# Editing a nanobody against a minimal CRISPR polymerase domain-containing protein

The target is a minimal CRISPR polymerase domain-containing protein from Streptosporangiaceae.

Target sequence: MAQLSHSAQVIYAYFDGDDVGPQLELRLLDNEIEEARTYSLSVSKALNRVREMLEAAGVSDVIACGGDDLIVSWPRGSISLKTINEIAADFHRLSGRTMSVGIGRSPREAAENLHRAKLMGKNQVVLPVEAAE

Starting nanobody, numbered sequentially along the chain: QVQLQESGGGLVQAGGSLRLSCAASGSTYRIAQMGWYRQAPGKLRELVAAINNGGNTLYADSVKGRFTISRDNAKNTVYLQMNSLKAEDTAVYYCNAIATVNRIGIQYWGQGTQVTVSS

The predicted pose of the binder on its target:
Amino acid sequence: MAQLSHSAQVIYAYFDGDDVGPQLELRLLDNEIEEARTYSLSVSKALNRVREMLEAAGVSDVIACGGDDLIVSWPRGSISLKTINEIAADFHRLSGRTMSVGIGRSPREAAENLHRAKLMGKNQVVLPVEAAE
Amino acid sequence: QVQLQESGGGLVQAGGSLRLSCAASGSTYRIAQMGWYRQAPGKLRELVAAINNGGNTLYADSVKGRFTISRDNAKNTVYLQMNSLKAEDTAVYYCNAIATVNRIGIQYWGQGTQVTVSS
Repeated sequence: MAQLSHSAQVIYAYFDGDDVGPQLELRLLDNEIEEARTYSLSVSKALNRVREMLEAAGVSDVIACGGDDLIVSWPRGSISLKTINEIAADFHRLSGRTMSVGIGRSPREAAENLHRAKLMGKNQVVLPVEAAE
Repeated sequence: QVQLQESGGGLVQAGGSLRLSCAASGSTYRIAQMGWYRQAPGKLRELVAAINNGGNTLYADSVKGRFTISRDNAKNTVYLQMNSLKAEDTAVYYCNAIATVNRIGIQYWGQGTQVTVSS
């Protein structure tokens, strides 16, 4: 009888809003308090939407959540690239900001891939890749 | 489909220098970034340096000031100049490229080149 082995590998993802802080700062430097308040609320609403979508898609752990970022993990295969792109699209629709995402097989790889996404010009998802054969 | 070919690895004495090269071929028009990783036996693979098409760079703290990444965009080739080499720099060095399609960065890897720093 053949035994089937399922990978229990965990995928880590680091979702980070692009230029969220600088956009708030621009409003504050111009003394636009109501615009700053509206913007800040829109970012919070957008991040809540991101969490909702990830939870619905099968996130197994929310490791950290800041004002514009989210670190999560899920079992490999539970969350599709299509879903990740939809999440970034909803964040943009609600906040006006794009989102960069680093995905890895460890927290370090996810963070490194986020840094690579930022270096590429932001608004990117950088995936882990299997080691070259 | 991107293929990466590393060269320039070898044995070098501590304090010495070595220059790694990596040439990309295939569907290179979507490459947005190239870089180098390294992995020593029993250790996790780590990012060493990366460079985007505009020349902006990223370095690991452990190599800042000693390593320089550069790119020849016309040749789709990235270089890593490694100076003041230390025993802890001994590792397999992997070339890496990120190609982008619809905001998705897909990574490609070379087979690796061994760098051994002897005292």

All structures and effects on binding here are computed, and none has been tested by experiment.

## A32->Q + T100->S

Binder A32, in CDR1, rests against target M120, while T100, in CDR3, grazes target M120 and Q124. What happens with glutamine and serine in their places?

The mutant is predicted to bind better and becomes the incumbent, the design on which further edits are made. Q32 only brushes M120, but S100 hydrogen-bonds to Q124. That bond may explain the gain, though neither edit is tested alone.

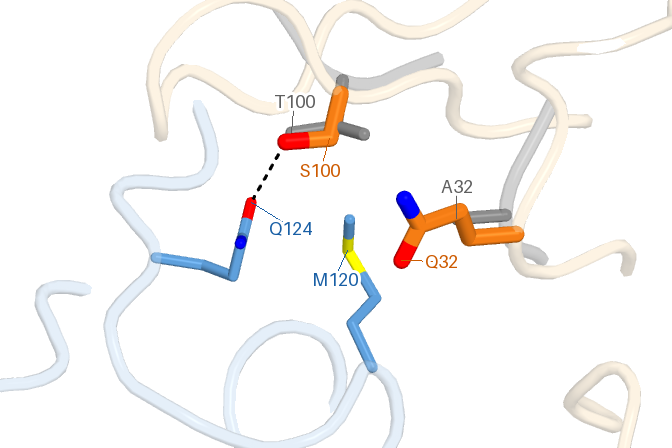
T100->S and A32->Q near target M120 and Q124, with old side chains gray, new ones orange and target residues blue. Dashes in these pictures mark polar contacts in a single prediction; some don't hold up in repeat predictions, and the text doesn't count them.

## Q32->N + I104->Y + G105->M

Binder Q32 skims target M120. In CDR3, I104 lies against target V125 and L127, and G105 bonds backbone to backbone with V125. Is there room to enlarge both CDR3 residues while shortening Q32?

This mutant comes out far behind in the prediction, with no reliable placement on the target. Bulkier side chains may keep CDR3 from pairing with the target strand, but the three effects cannot be separated.

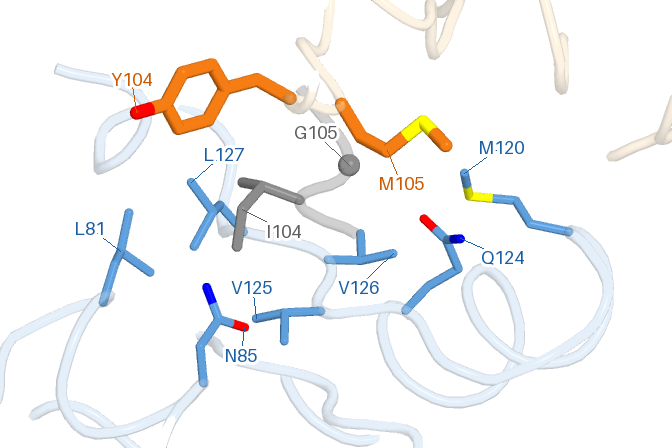
G105->M and I104->Y overlaid on the incumbent's pose, near target V125, V126 and L127.

## T57->S + L58->V

In CDR2, T57 barely reaches target L119, and L58 leans on target H115. What does removing a carbon from each do?

The trimming is expected to hurt, and the incumbent stays. S57 remains marginal, while V58 meets L119 instead of H115. Lost reach toward the histidine is a plausible cause.

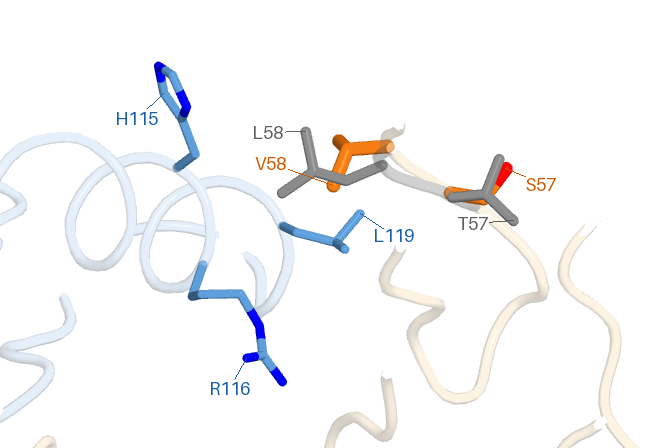
L58->V and T57->S beside target H115, R116 and L119.

## R103->P

Binder R103, in CDR3, hydrogen-bonds to target N85 and N123 and pairs its backbone with target V125. How does proline fare here?

By the model, the mutant is less likely to bind, so it is dropped. The nanobody sits differently, with P103 against target I11, L81 and I84. Proline restricts the backbone and cannot make arginine's side-chain bonds, which probably undermines the original arrangement.

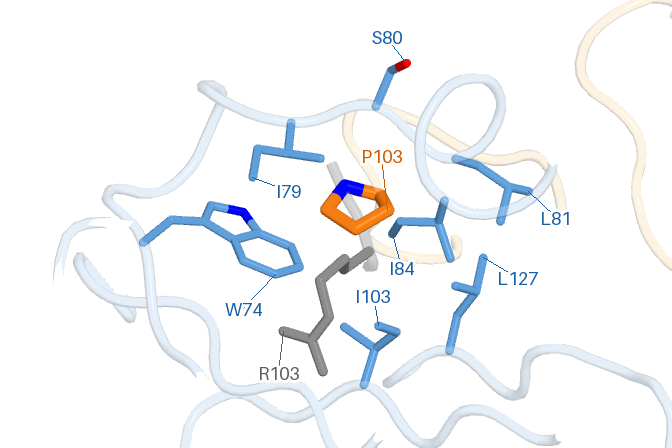
R103->P near target L81 and I84, with the incumbent overlaid on the mutant's pose.

## N96->I + R103->Y

At the base of CDR3, N96 hydrogen-bonds to target R116. What if it becomes isoleucine while R103, the partner of target N85, N123 and V125, becomes tyrosine?

The mutant is predicted to bind worse and is set aside. In a changed pose, I96 has no consistent partner, and Y103 bonds to target W74 and the backbone of G77 and I79. These contacts apparently fail to repay the loss of the original polar network.

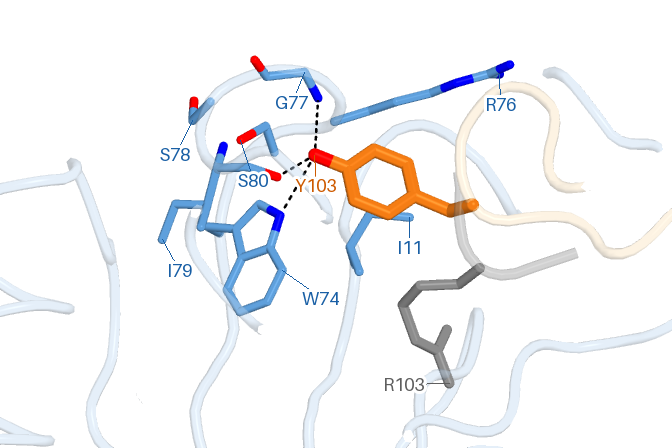
R103->Y near target W74, G77 and I79, with the incumbent overlaid on the mutant's pose.

## Q33->R

In CDR1, Q33 hydrogen-bonds to target R116 and nestles among R116, L119 and M120. Can arginine, another hydrogen-bond donor, take over?

The edit is expected to hurt badly and is not kept. The model finds no dependable pose. A likely reason is that a larger, positive side chain would crowd the already positive R116.

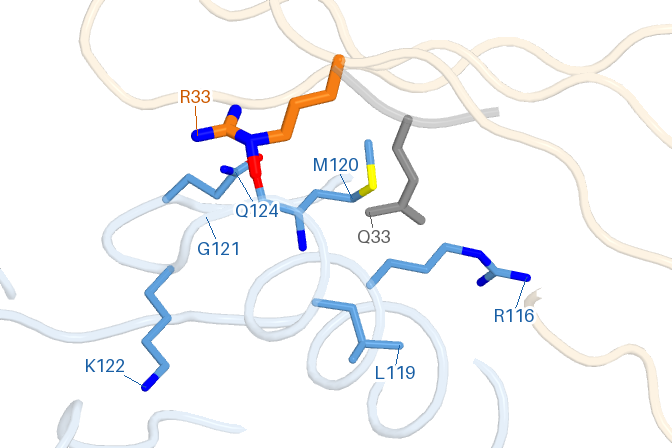
Q33->R with target R116, L119 and M120.

## S100->R

Binder S100 hydrogen-bonds to target Q124. What would arginine's longer reach do at this spot?

The mutant is far less likely to bind, by the model, and the incumbent holds. With no trustworthy pose, there are no contacts to explain the result, though the site may simply need a small residue.

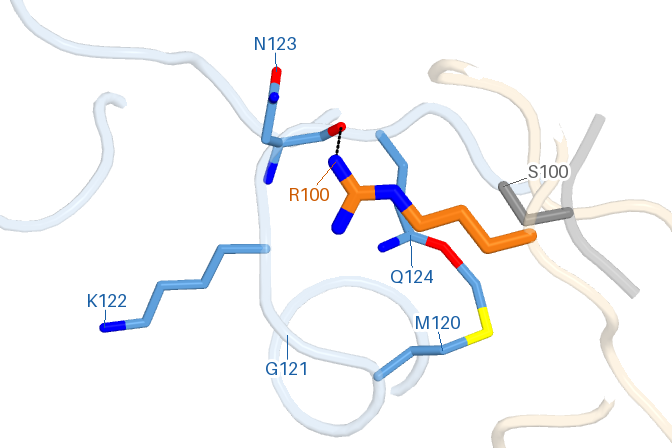
S100->R near target M120, K122 and Q124.

## Q33->L + N56->D + Q107->N

Binder Q33 bonds to target R116, and N56, in CDR2, grazes target L119. In CDR3, Q107 bonds to target N113 and the backbone of L127. What comes of making the first nonpolar, the second acidic and the third shorter?

The trio comes out ahead in the prediction and is carried forward. L33 gives up the hydrogen bonds but still fits against R116, L119 and M120. D56 makes no lasting contact, and N107 keeps both bonds. In the framework, binder L44 and R45 engage target R108 and binder Y37 settles against R116, while binder E46 loses its salt bridge to R108 and L47 leaves target E112. Packing seems sufficient at position 33, although no single edit can claim the gain.

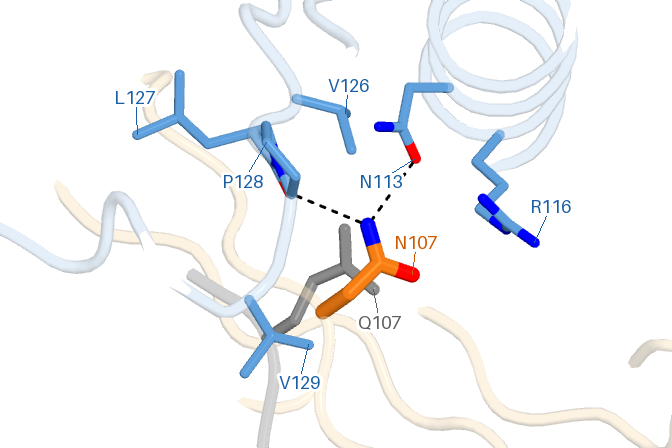
Q107->N among target N113, R116 and L127.

## I98->Q + R103->W + I106->H

Within CDR3, I98 touches target R116, M120 and V126, R103 meets target N123 and V125, and I106 skims target L127. How does the loop take two more polar residues and a tryptophan?

Binding is predicted to be much worse, and the edits are discarded. The nanobody cannot be placed with confidence. Losing either I98's nonpolar surface or R103's polar reach could contribute.

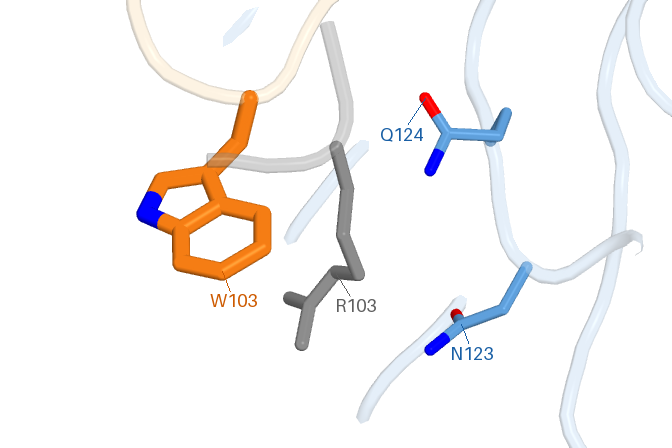
R103->W overlaid on the incumbent's pose, beside target N123 and Q124.

## I98->V + I104->L + Y108->L

Binder I98 contacts target R116, M120 and V126, and I104 contacts target L81, V125 and L127. Binder Y108, also in CDR3, has no regular partner. Do swaps among hydrophobic residues matter?

Together they are expected to hurt, so the incumbent remains. V98 retains only M120, while L104 keeps the same neighbors and L108 stays unengaged. Reduced packing at position 98 is the most visible suspect.

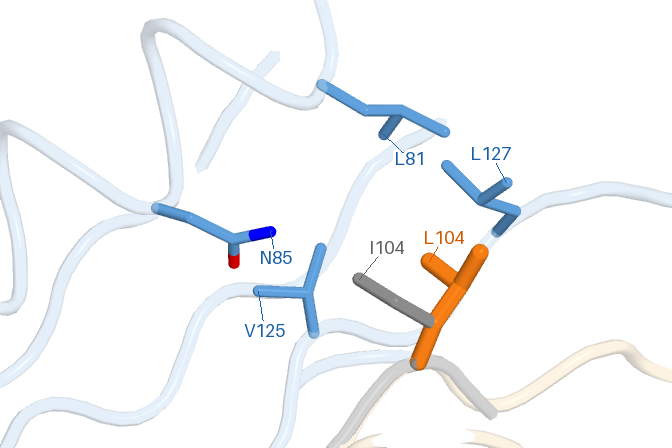
I104->L with target L81, V125 and L127.

## L58->Y

In the incumbent, binder L58 rests on target L119. What does an aromatic ring do here?

The mutant is more likely to bind, by the model, and becomes the incumbent. Y58 touches both target H115 and L119, and binder N107 gains contact with target R116. This edit stands alone, so the credit belongs to it. The ring probably helps by spanning two residues one helical turn apart.

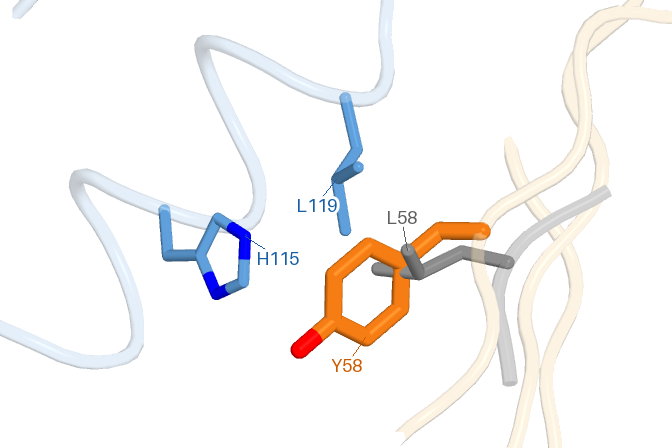
L58->Y beside target H115 and L119.

## N107->M

Binder N107 lies against target R116 and bonds to N113 and the L127 backbone. Can methionine's nonpolar surface stand in for those bonds?

Methionine comes out behind in the prediction, and asparagine stays. M107 touches target R116 and V129 but makes neither bond. Binder L33 and W109 also lose contact with R116, suggesting that the bonds help seat the wider interface.

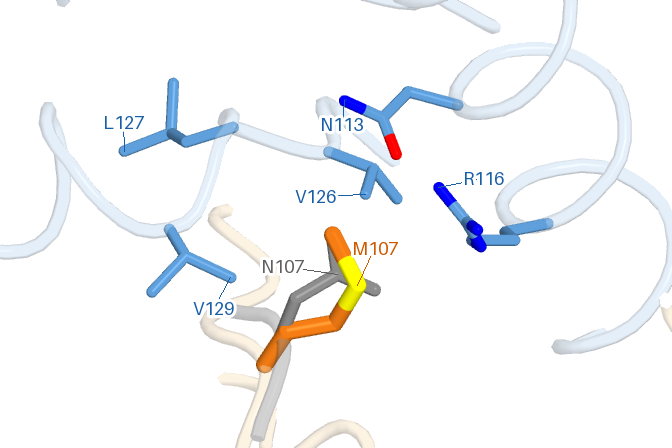
N107->M among target N113, R116, L127 and V129.

## A50->V + Y58->D

In CDR2, A50 just reaches target L119, and Y58 covers target H115 and L119. What if the first grows while the second becomes small and acidic?

This mutant is predicted to bind worse and is not retained. V50 presses on L119 and D58 hydrogen-bonds to H115, but binder N107 and W109 slip off target R116. The new contacts seem a poor exchange for the ring's broad surface.

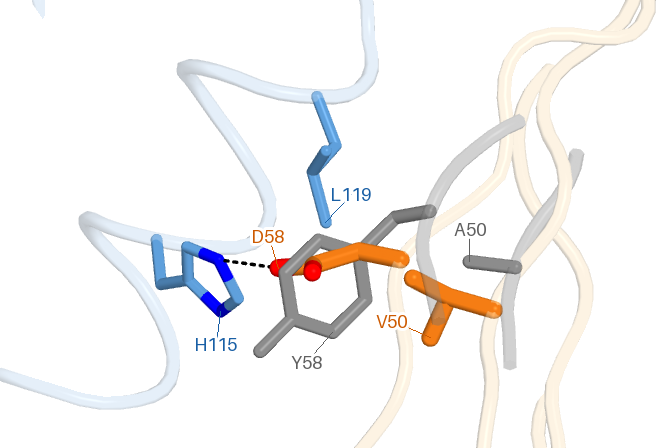
Y58->D and A50->V near target H115 and L119.

## G105->F + N107->D

Binder G105 pairs with the backbone of target V125 and L127, and N107 bonds to target N113 and L127 beside R116. What follows from a ring at 105 and a negative charge at 107?

The pair is expected to hurt severely and is rejected. The pose shifts, with F105 against target Q124 and D107 forming a salt bridge to R116. Both positions lose their earlier hydrogen bonds, which probably outweighs the charge attraction.

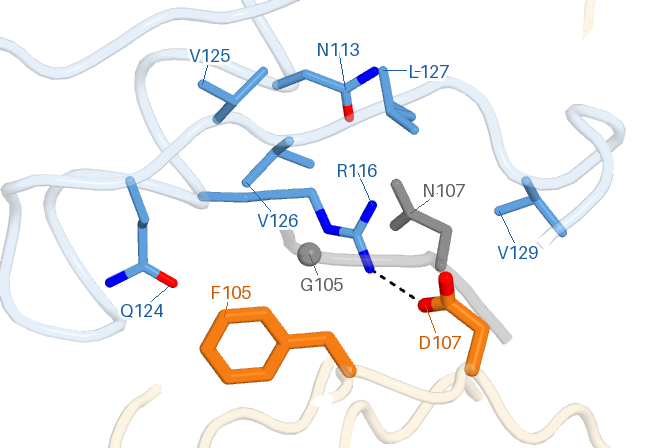
N107->D and G105->F with target N113, R116, Q124, V125 and L127.

## S100->N + I104->V + N107->Y

Binder S100 bonds to target Q124, I104 covers target V125 and L127, and N107 links target N113 and L127. How does CDR3 respond when 100 and 107 grow and 104 shrinks?

The mutant falls far behind in the prediction, leaving the incumbent in place. N100 still bonds to Q124, but V104 hardly reaches its neighbors. Y107 lies along the target strand and bonds to target E109 instead of N113 and L127. Thinner packing and lost bonds may share the blame.

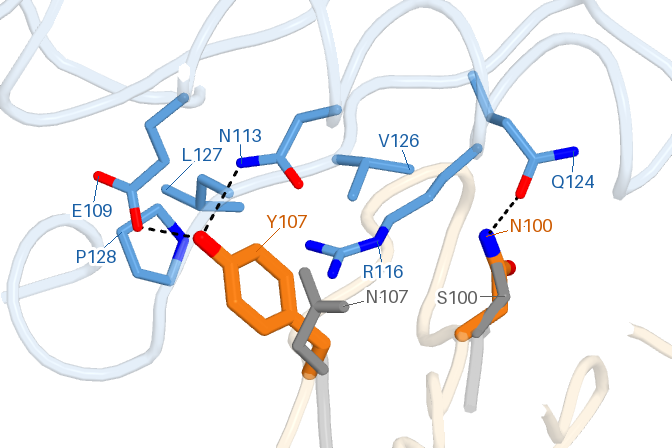
N107->Y and S100->N near target E109, N113, Q124 and L127.

## What this target wants from a binder

The best design carries A32->Q + Q33->L + N56->D + L58->Y + T100->S + Q107->N and is predicted to bind far better than the starting nanobody, with a confidently modeled interface.

Final sequence: QVQLQESGGGLVQAGGSLRLSCAASGSTYRIQLMGWYRQAPGKLRELVAAINNGGDTYYADSVKGRFTISRDNAKNTVYLQMNSLKAEDTAVYYCNAIASVNRIGINYWGQGTQVTVSS

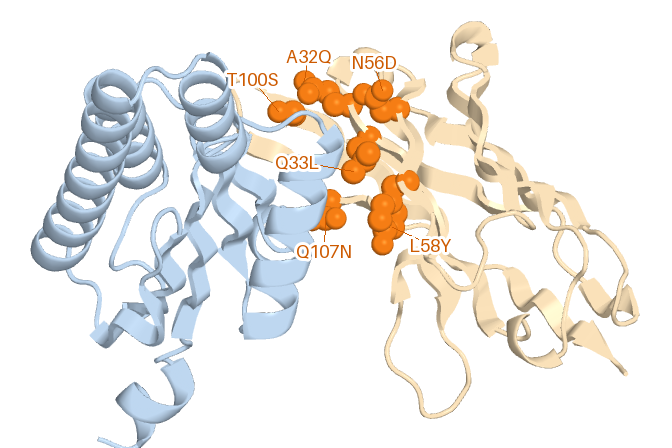
The whole final complex, with the target pale blue, the binder pale orange and side chains that differ from the start as orange spheres.

Along the target strand from Q124 to L127, the predictions favor a CDR3 that pairs backbone to backbone. On the binder, that means glycine at 105, isoleucine at 104 to cover the strand, and a small polar serine at 100. Arginine at 103 and asparagine at 107 secure the ends, the first bonding to target N85 and N123, the second to target N113 and L127.

On the target helix bearing H115, R116, L119 and M120, they favor broad, uncharged packing from binder L33, I98 and an aromatic Y58, supported by framework Y37 and W109.

They disfavor arginine at binder positions 33 and 100, replacing R103, and giving up the amide at 107. Bulk at 105 and shorter side chains at 58, 98 or 104 also look unfavorable, though that evidence comes only from combined edits.